# Mutating a minibinder against a CBS domain-containing protein from Myroides

Target sequence: MFSLQREIVTAIPYFTSSSTVSECLLYLENKGYSHLPIVDENHFFLGNLLTEDLENTDEATALREMLYDLEHFYLTDQPTPSIFEALNLLSLNDANIIPYLTEEGQLLGIICKEPLSAVWNDSIFLQEHGEHIVVSKATNTFSLSAVSQIVESNNAKLFGVILLNSNDSNTNILIKTNNINTNAILDDFRRHGYEIESNHNDDLYRNELRDRSDYFNKYMNI

Starting binder: SDDIEIKLIKKINDKKMVIITYNKKTDEYKLYLYDYKIEGGEIKKIFILMFKLPDKKVADRLIENS

All structures and binding outcomes below were computed, and none was measured.

## L31Y/M50S

With L31Y/M50S, computed binding went down. Binder L31, on strand 3, had rested against target F84 and W120, while M50, on strand 4, had touched target L158 and G160 and hydrogen-bonded to V161 through the backbone. The variant could not be placed reliably, so its contacts are unknown. Tyrosine may have crowded the aromatics, or serine may have left a hydrophobic surface uncovered.

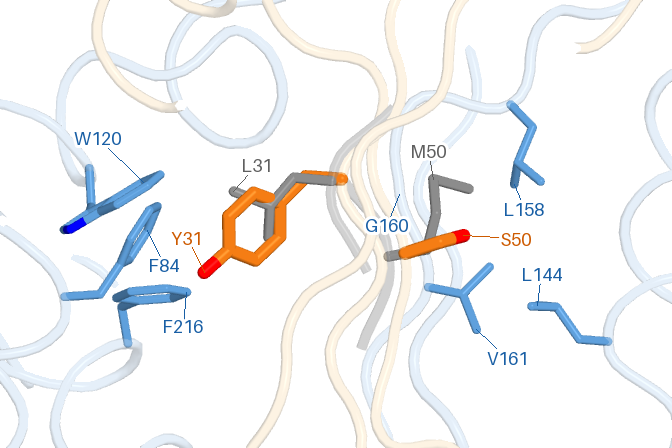
Binder M50S and L31Y laid onto the earlier pose near target F84, W120, L158 and V161, with old side chains gray, new ones orange and target residues blue. Here and below, any dashes link polar atoms that lie close in one sampled model; the text goes by what most predictions agree on, which may be fewer bonds.

## Y32F/F47W

Y32F/F47W brought a large predicted loss. Binder Y32 had leaned on target L144, and F47 on F142, L144 and V161. No dependable binding mode emerged for the variant. Both positions stayed aromatic, which suggests that the lost hydroxyl at 32 or the larger ring at 47 mattered.

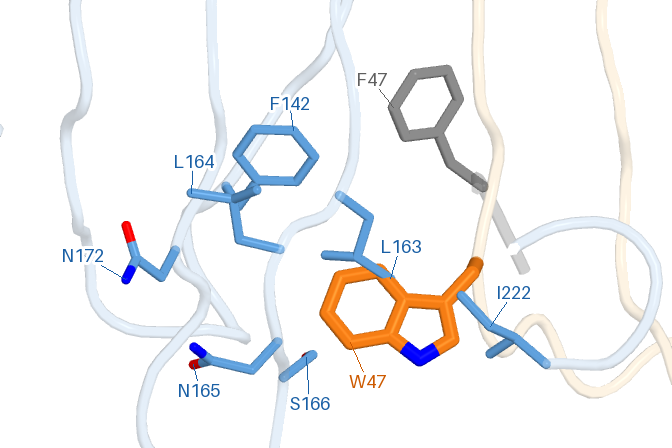
Binder F47W overlaid on the earlier pose, near target F142, L163 and S166.

## I12H/I48Y

I12H/I48Y made the modelled interaction much weaker. Binder loop residue I12 had contacted target F84 and M220. I48 had lain against target Y219 and formed a backbone hydrogen bond with L163. The new complex was too uncertain to interpret, but either more polar ring could have been a poor substitute for isoleucine.

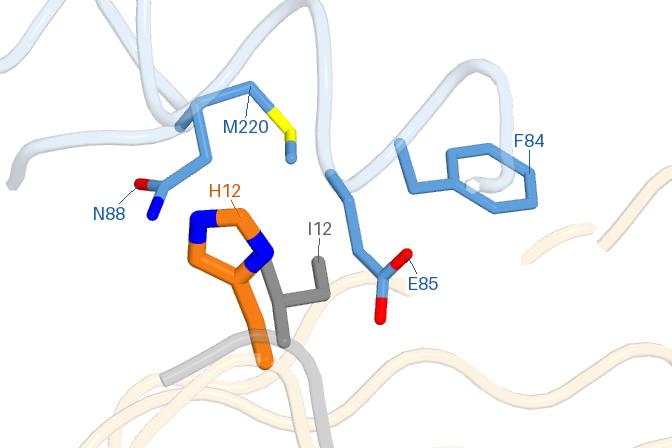
Binder I12H superimposed on the earlier pose, beside target F84, N88 and M220.

## I46K/L49F/K52L

I46K/L49F/K52L, all on binder strand 4, gave a predicted gain and became the running best. L52 kept the lysine's contact and backbone hydrogen bond with target F159 and also reached I124, plausibly because leucine suits those nonpolar neighbours. K46 grazed target L163 and S166, where isoleucine had made no lasting contact.

F49 retained target I162 but lost the leucine's contacts with F216 and Y219, and binder E28 now sat near the like-charged target E152. Neither change explains a gain, and no single mutation can take the credit.

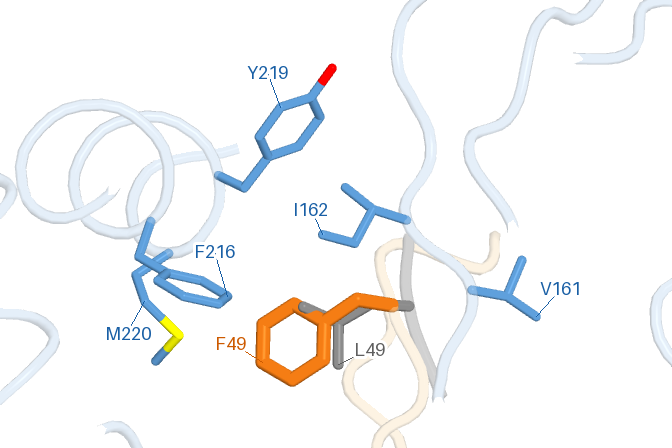
Binder L49F among target I162, F216, Y219 and M220.

## F47V/L52V

Computed binding fell with F47V/L52V. Binder V47 still touched target L144 but no longer reached V161. V52 preserved the leucine's contacts with target I124 and F159, including the backbone hydrogen bond. The shorter reach at 47 is the visible suspect, although it was not tested alone.

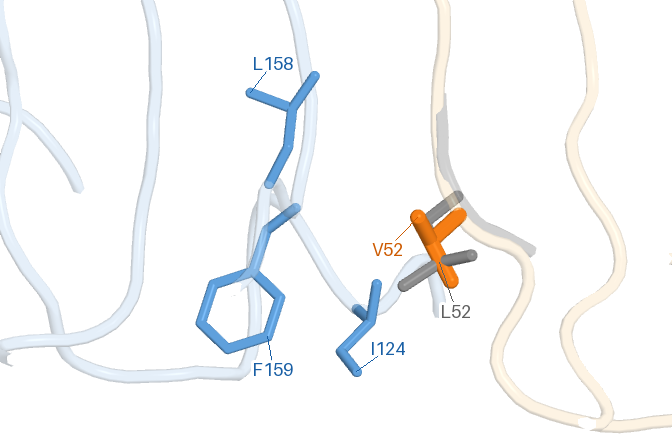
Binder L52V next to target I124, L158 and F159.

## F47Y/F51N

F47Y/F51N was predicted to be very harmful, and its position on the target was unresolved. Binder F47 had covered target L144 and V161, and F51 had met F125 and I162. Both mutations put polar groups at hydrophobic contacts, where shedding water is costly unless a hydrogen-bond partner is available.

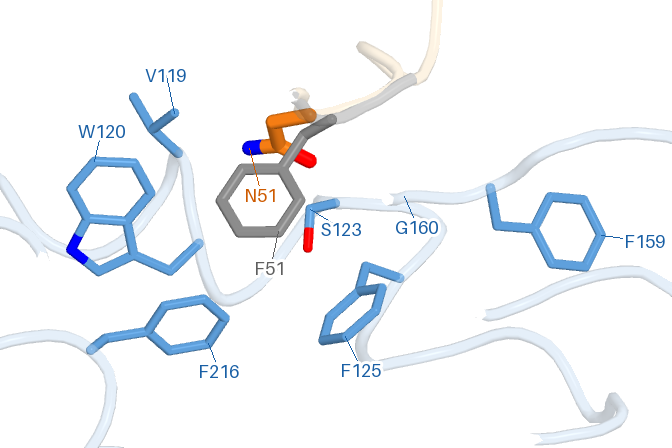
Binder F51N placed on the earlier pose, near target W120, F125 and F216.

## I48E/L52F

After I48E/L52F, computed binding dropped sharply and no trustworthy complex remained. Binder I48 and L52 had hydrogen-bonded to the backbone of target L163 and F159, with their side chains against Y219 and I124/F159, respectively. A charge at 48 or extra bulk at 52 may have disturbed this strand pairing.

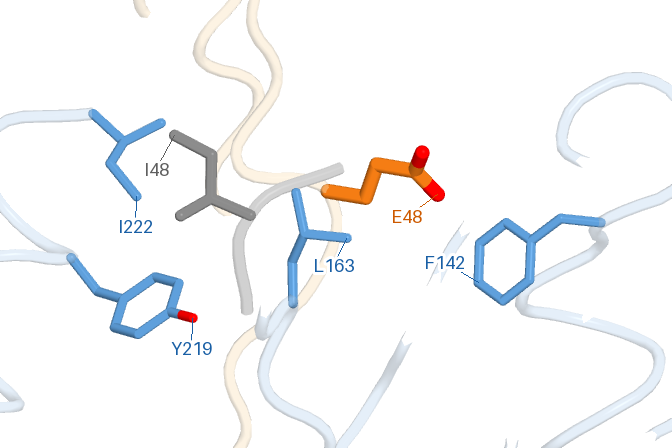
Binder I48E shown on the earlier pose, with target F142, L163 and Y219.

## L62T/E64I

L62T/E64I, in the binder's helix, weakened the modelled interaction. L62 had touched target I83, F84 and V119, whereas the smaller, more polar threonine kept only F84. I64 picked up target M1, where glutamate had no consistent partner, and binder F51 gained target S123. These additions apparently did not offset the reduced coverage at 62.

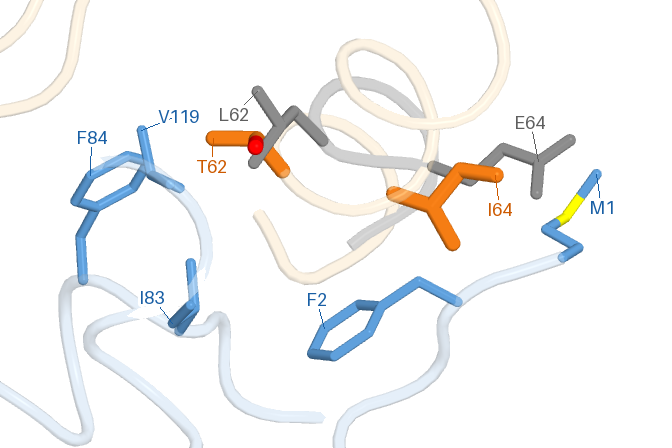
Binder L62T and E64I with target M1, I83, F84 and V119.

## K10E/L31E/M50E

The outcome of K10E/L31E/M50E was a large predicted loss, with no reliable placement of the binder. Its K10 had only brushed target S82, but L31 had contacted F84, and M50 had contacted L158 and G160. Forcing carboxylates against those nonpolar residues is a likely cause, and the added negative charge may also suit this acidic target poorly.

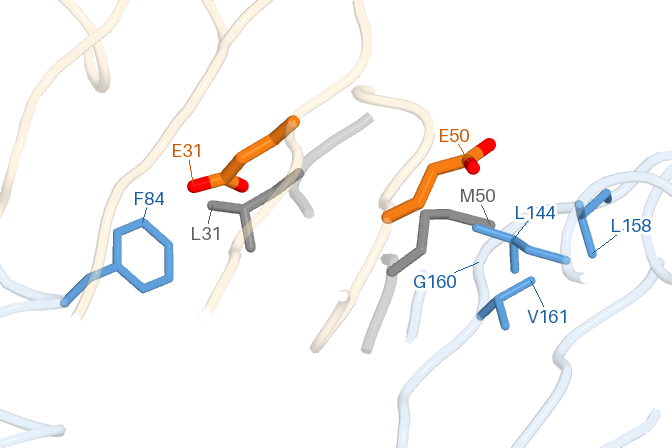
Binder M50E and L31E near target F84, L158, G160 and V161.

## E28M/K30L/L62Y

E28M/K30L/L62Y lowered computed binding. Binder M28 escaped the like-charged target E152 and lay against K157, but gave up the salt bridge to that lysine. L30 lost the salt bridge with target E152 and found no stable replacement. Y62 touched target I83, F84 and V119 just as leucine had, so the contacts point more toward the lost charge pairs.

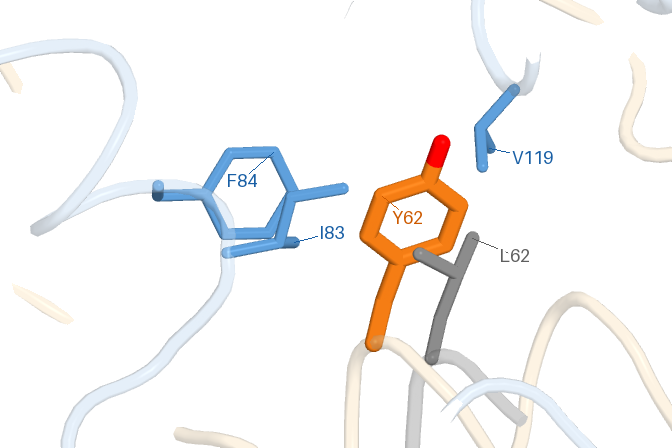
Binder L62Y beside target I83, F84 and V119.

## M50L/F51E

With M50L/F51E, the modelled interaction became far weaker and its geometry uncertain. Binder M50 had paired with target V161 and touched L158 and G160, while F51 had sat against F125 and I162. Burying glutamate at 51 seems the harsher change, though branched leucine might also fit worse than flexible methionine.

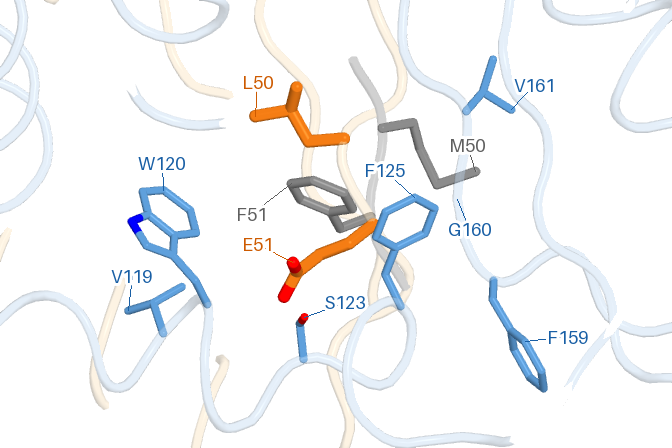
Binder M50L and F51E laid over the earlier pose, near target W120, F125, G160 and V161.

## K30Y/V58A

Computed binding went up with K30Y/V58A, and both mutations entered the running best. Binder Y30 traded the salt bridge with target E152 for a hydrogen bond to the backbone of L158. Helix position 58 had no persistent target contact before or after. Elsewhere, binder M50 gained side-chain contacts with target L144 and V161, and E28 settled against K157, while L62 and N65 lost I83.

The salt bridge at 30 was therefore dispensable. Tyrosine may have supplied a replacement that leucine could not, although an indirect effect of A58 remains possible.

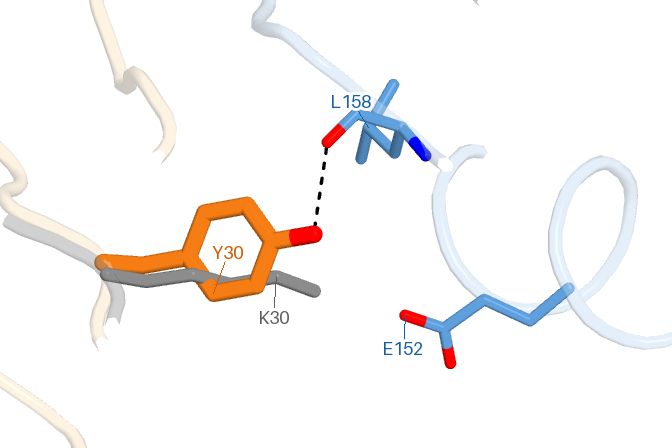
Binder K30Y with target E152 and L158.

## F47Q/F49L

F47Q/F49L caused a steep fall in computed binding. Binder Q47 held target L144 but lost V161. L49, a return to the starting residue, touched target I162 and F216, as F49 did in the running best. Binder Y30 also lost its hydrogen bond to target L158, and new contacts from F51 and N65 did not rescue the variant. Polar glutamine may cover the site at 47 poorly, but the reversion could also have contributed.

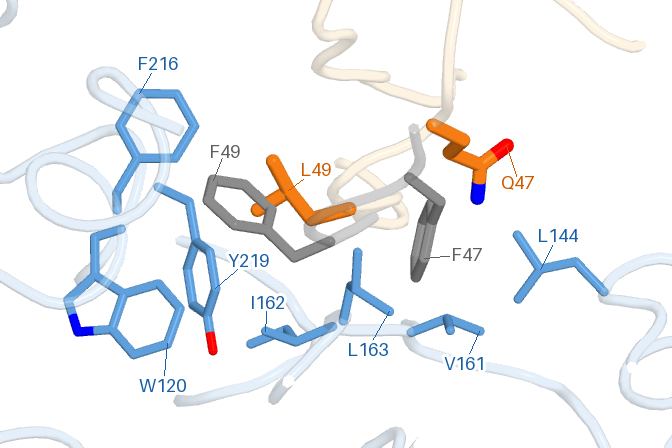
Binder F49L and F47Q among target L144, V161, I162 and F216.

## F47L/R61E/N65D

For F47L/R61E/N65D, the predicted loss was large. Binder L47 kept both target L144 and V161. In the helix, E61 touched target M1 instead of F2, and D65 lost the hydrogen bond to the F2 backbone while keeping its backbone bond to S82. Binder L31 lost target W120, and K46 gained a hydrogen bond to S166. A more acidic helix may be unfavorable here, or leucine may fill the site at 47 less well despite having the same neighbours.

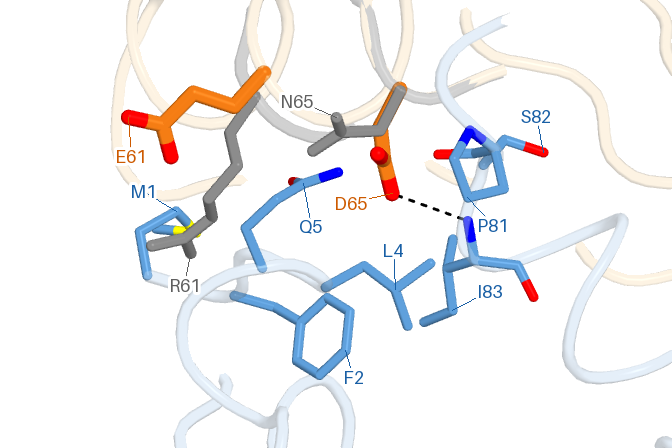
Binder N65D and R61E near target M1, F2 and S82.

## K16R/E64I

K16R/E64I was predicted to be harmful. Binder K16, on strand 2, had only skimmed the target's C-terminus, whereas arginine hydrogen-bonded to the backbone of Y219, M220 and N221 and rested against M220 and I222. I64 made firmer contact with target M1, and target M220 exchanged binder I12 for F49. These richer contacts do not explain the loss.

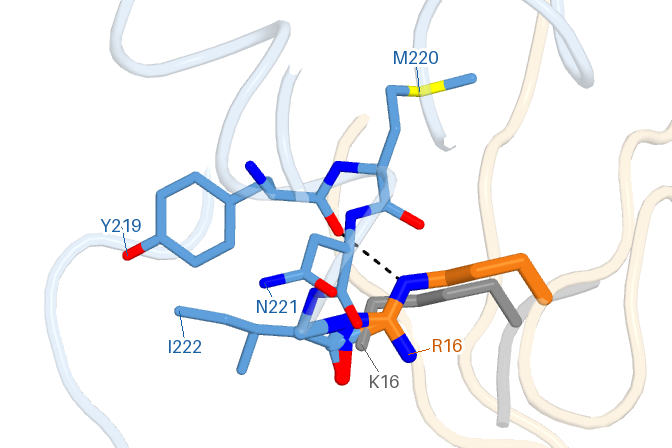
Binder K16R alongside target Y219, M220, N221 and I222.

## E28D/F51L

E28D/F51L strengthened the modelled interaction and became the running best. Binder D28 kept the contact and salt bridge with target K157 without lying close to E152, so the shorter acid may have relieved repulsion. L51 retained target W120 and F125 but gave up S123 and F216. Binder F49 gained target M220, while I12 lost M220, L31 lost W120 and L33 lost Y219. Leucine was evidently tolerated at 51, but whether it helped is unknown.

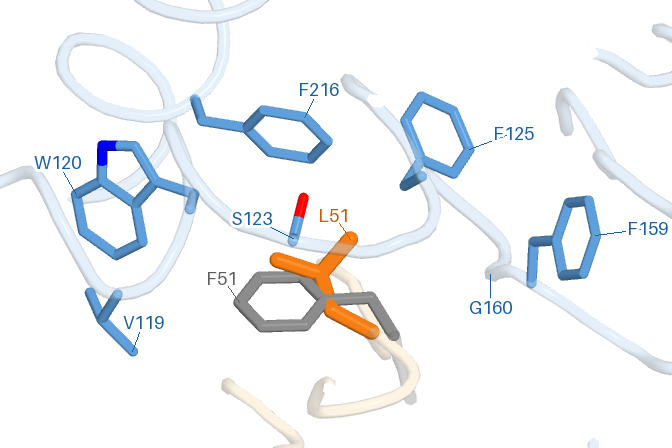
Binder F51L surrounded by target W120, S123, F125 and F216.

## K46N/L51H/N65I

K46N/L51H/N65I sent computed binding far down. Binder N46 lost the lysine's faint contacts with target L163 and S166. H51 kept target F125 and hydrogen-bonded to Y215, but left W120. I65 kept target F2 and added I83, including a backbone hydrogen bond. Other contacts formed too, though binder L33 and F49 both lost target M220. As with asparagine and glutamate, a polar side chain at 51 is a plausible culprit, but none was tested alone.

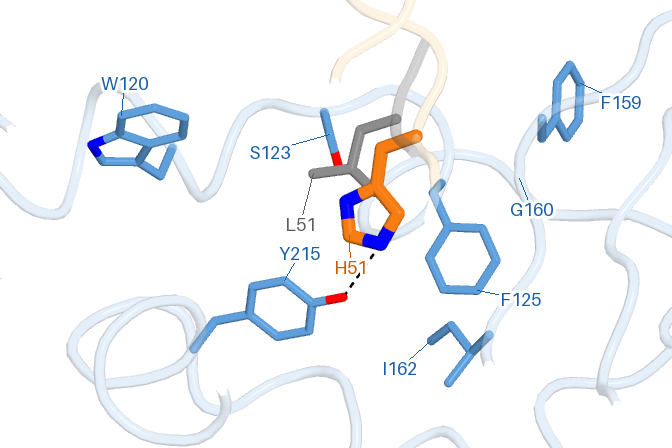
Binder L51H near target W120, F125 and Y215.

## The resulting design and what the target favors

The best design overall carried E28D/K30Y/I46K/L49F/F51L/K52L/V58A. Its interface was modelled with confidence, and its predicted binding was much stronger than that of the starting binder.

Final binder: SDDIEIKLIKKINDKKMVIITYNKKTDDYYLYLYDYKIEGGEIKKKFIFMLLLPDKKAADRLIENS

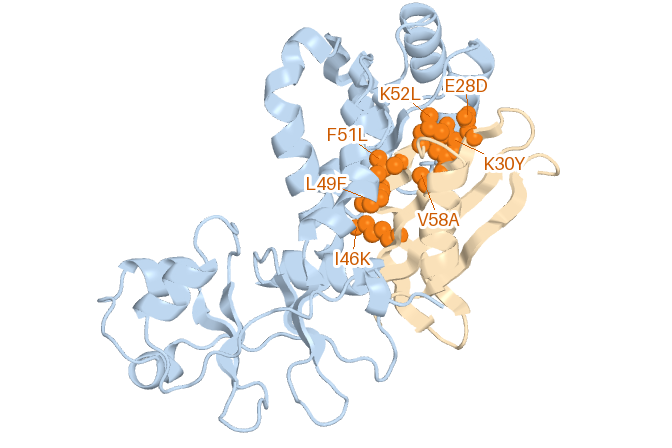
The whole final complex, with the target pale blue, the binder pale orange and side chains that differ from the start as orange spheres.

Since mutations always came in groups, the preferences at each position are inferences. The predictions favor a hydrophobic binder strand 4, with I48, M50 and L52 hydrogen-bonded to the backbone of target L163, V161 and F159. They favor phenylalanine at 47 against target L144 and V161, isoleucine at 48 against Y219, and phenylalanine at 49 against I162, F216 and M220. Further along, they favor methionine at 50, leucine or phenylalanine at 51 against W120 and F125, and leucine at 52 against I124 and F159.

Around that strand, the predictions favor nonpolar cover for target F84 from binder I12, V18, L31 and L62, a short acid at 28 facing target K157, and tyrosine at 30 bonded to the L158 backbone. They argue against polar or charged substitutions at 31 and across 47 to 51, resizing F47 or L52, and acidifying the helix at 61 and 65. Extra contacts with the target's termini brought no predicted benefit in the combinations tried.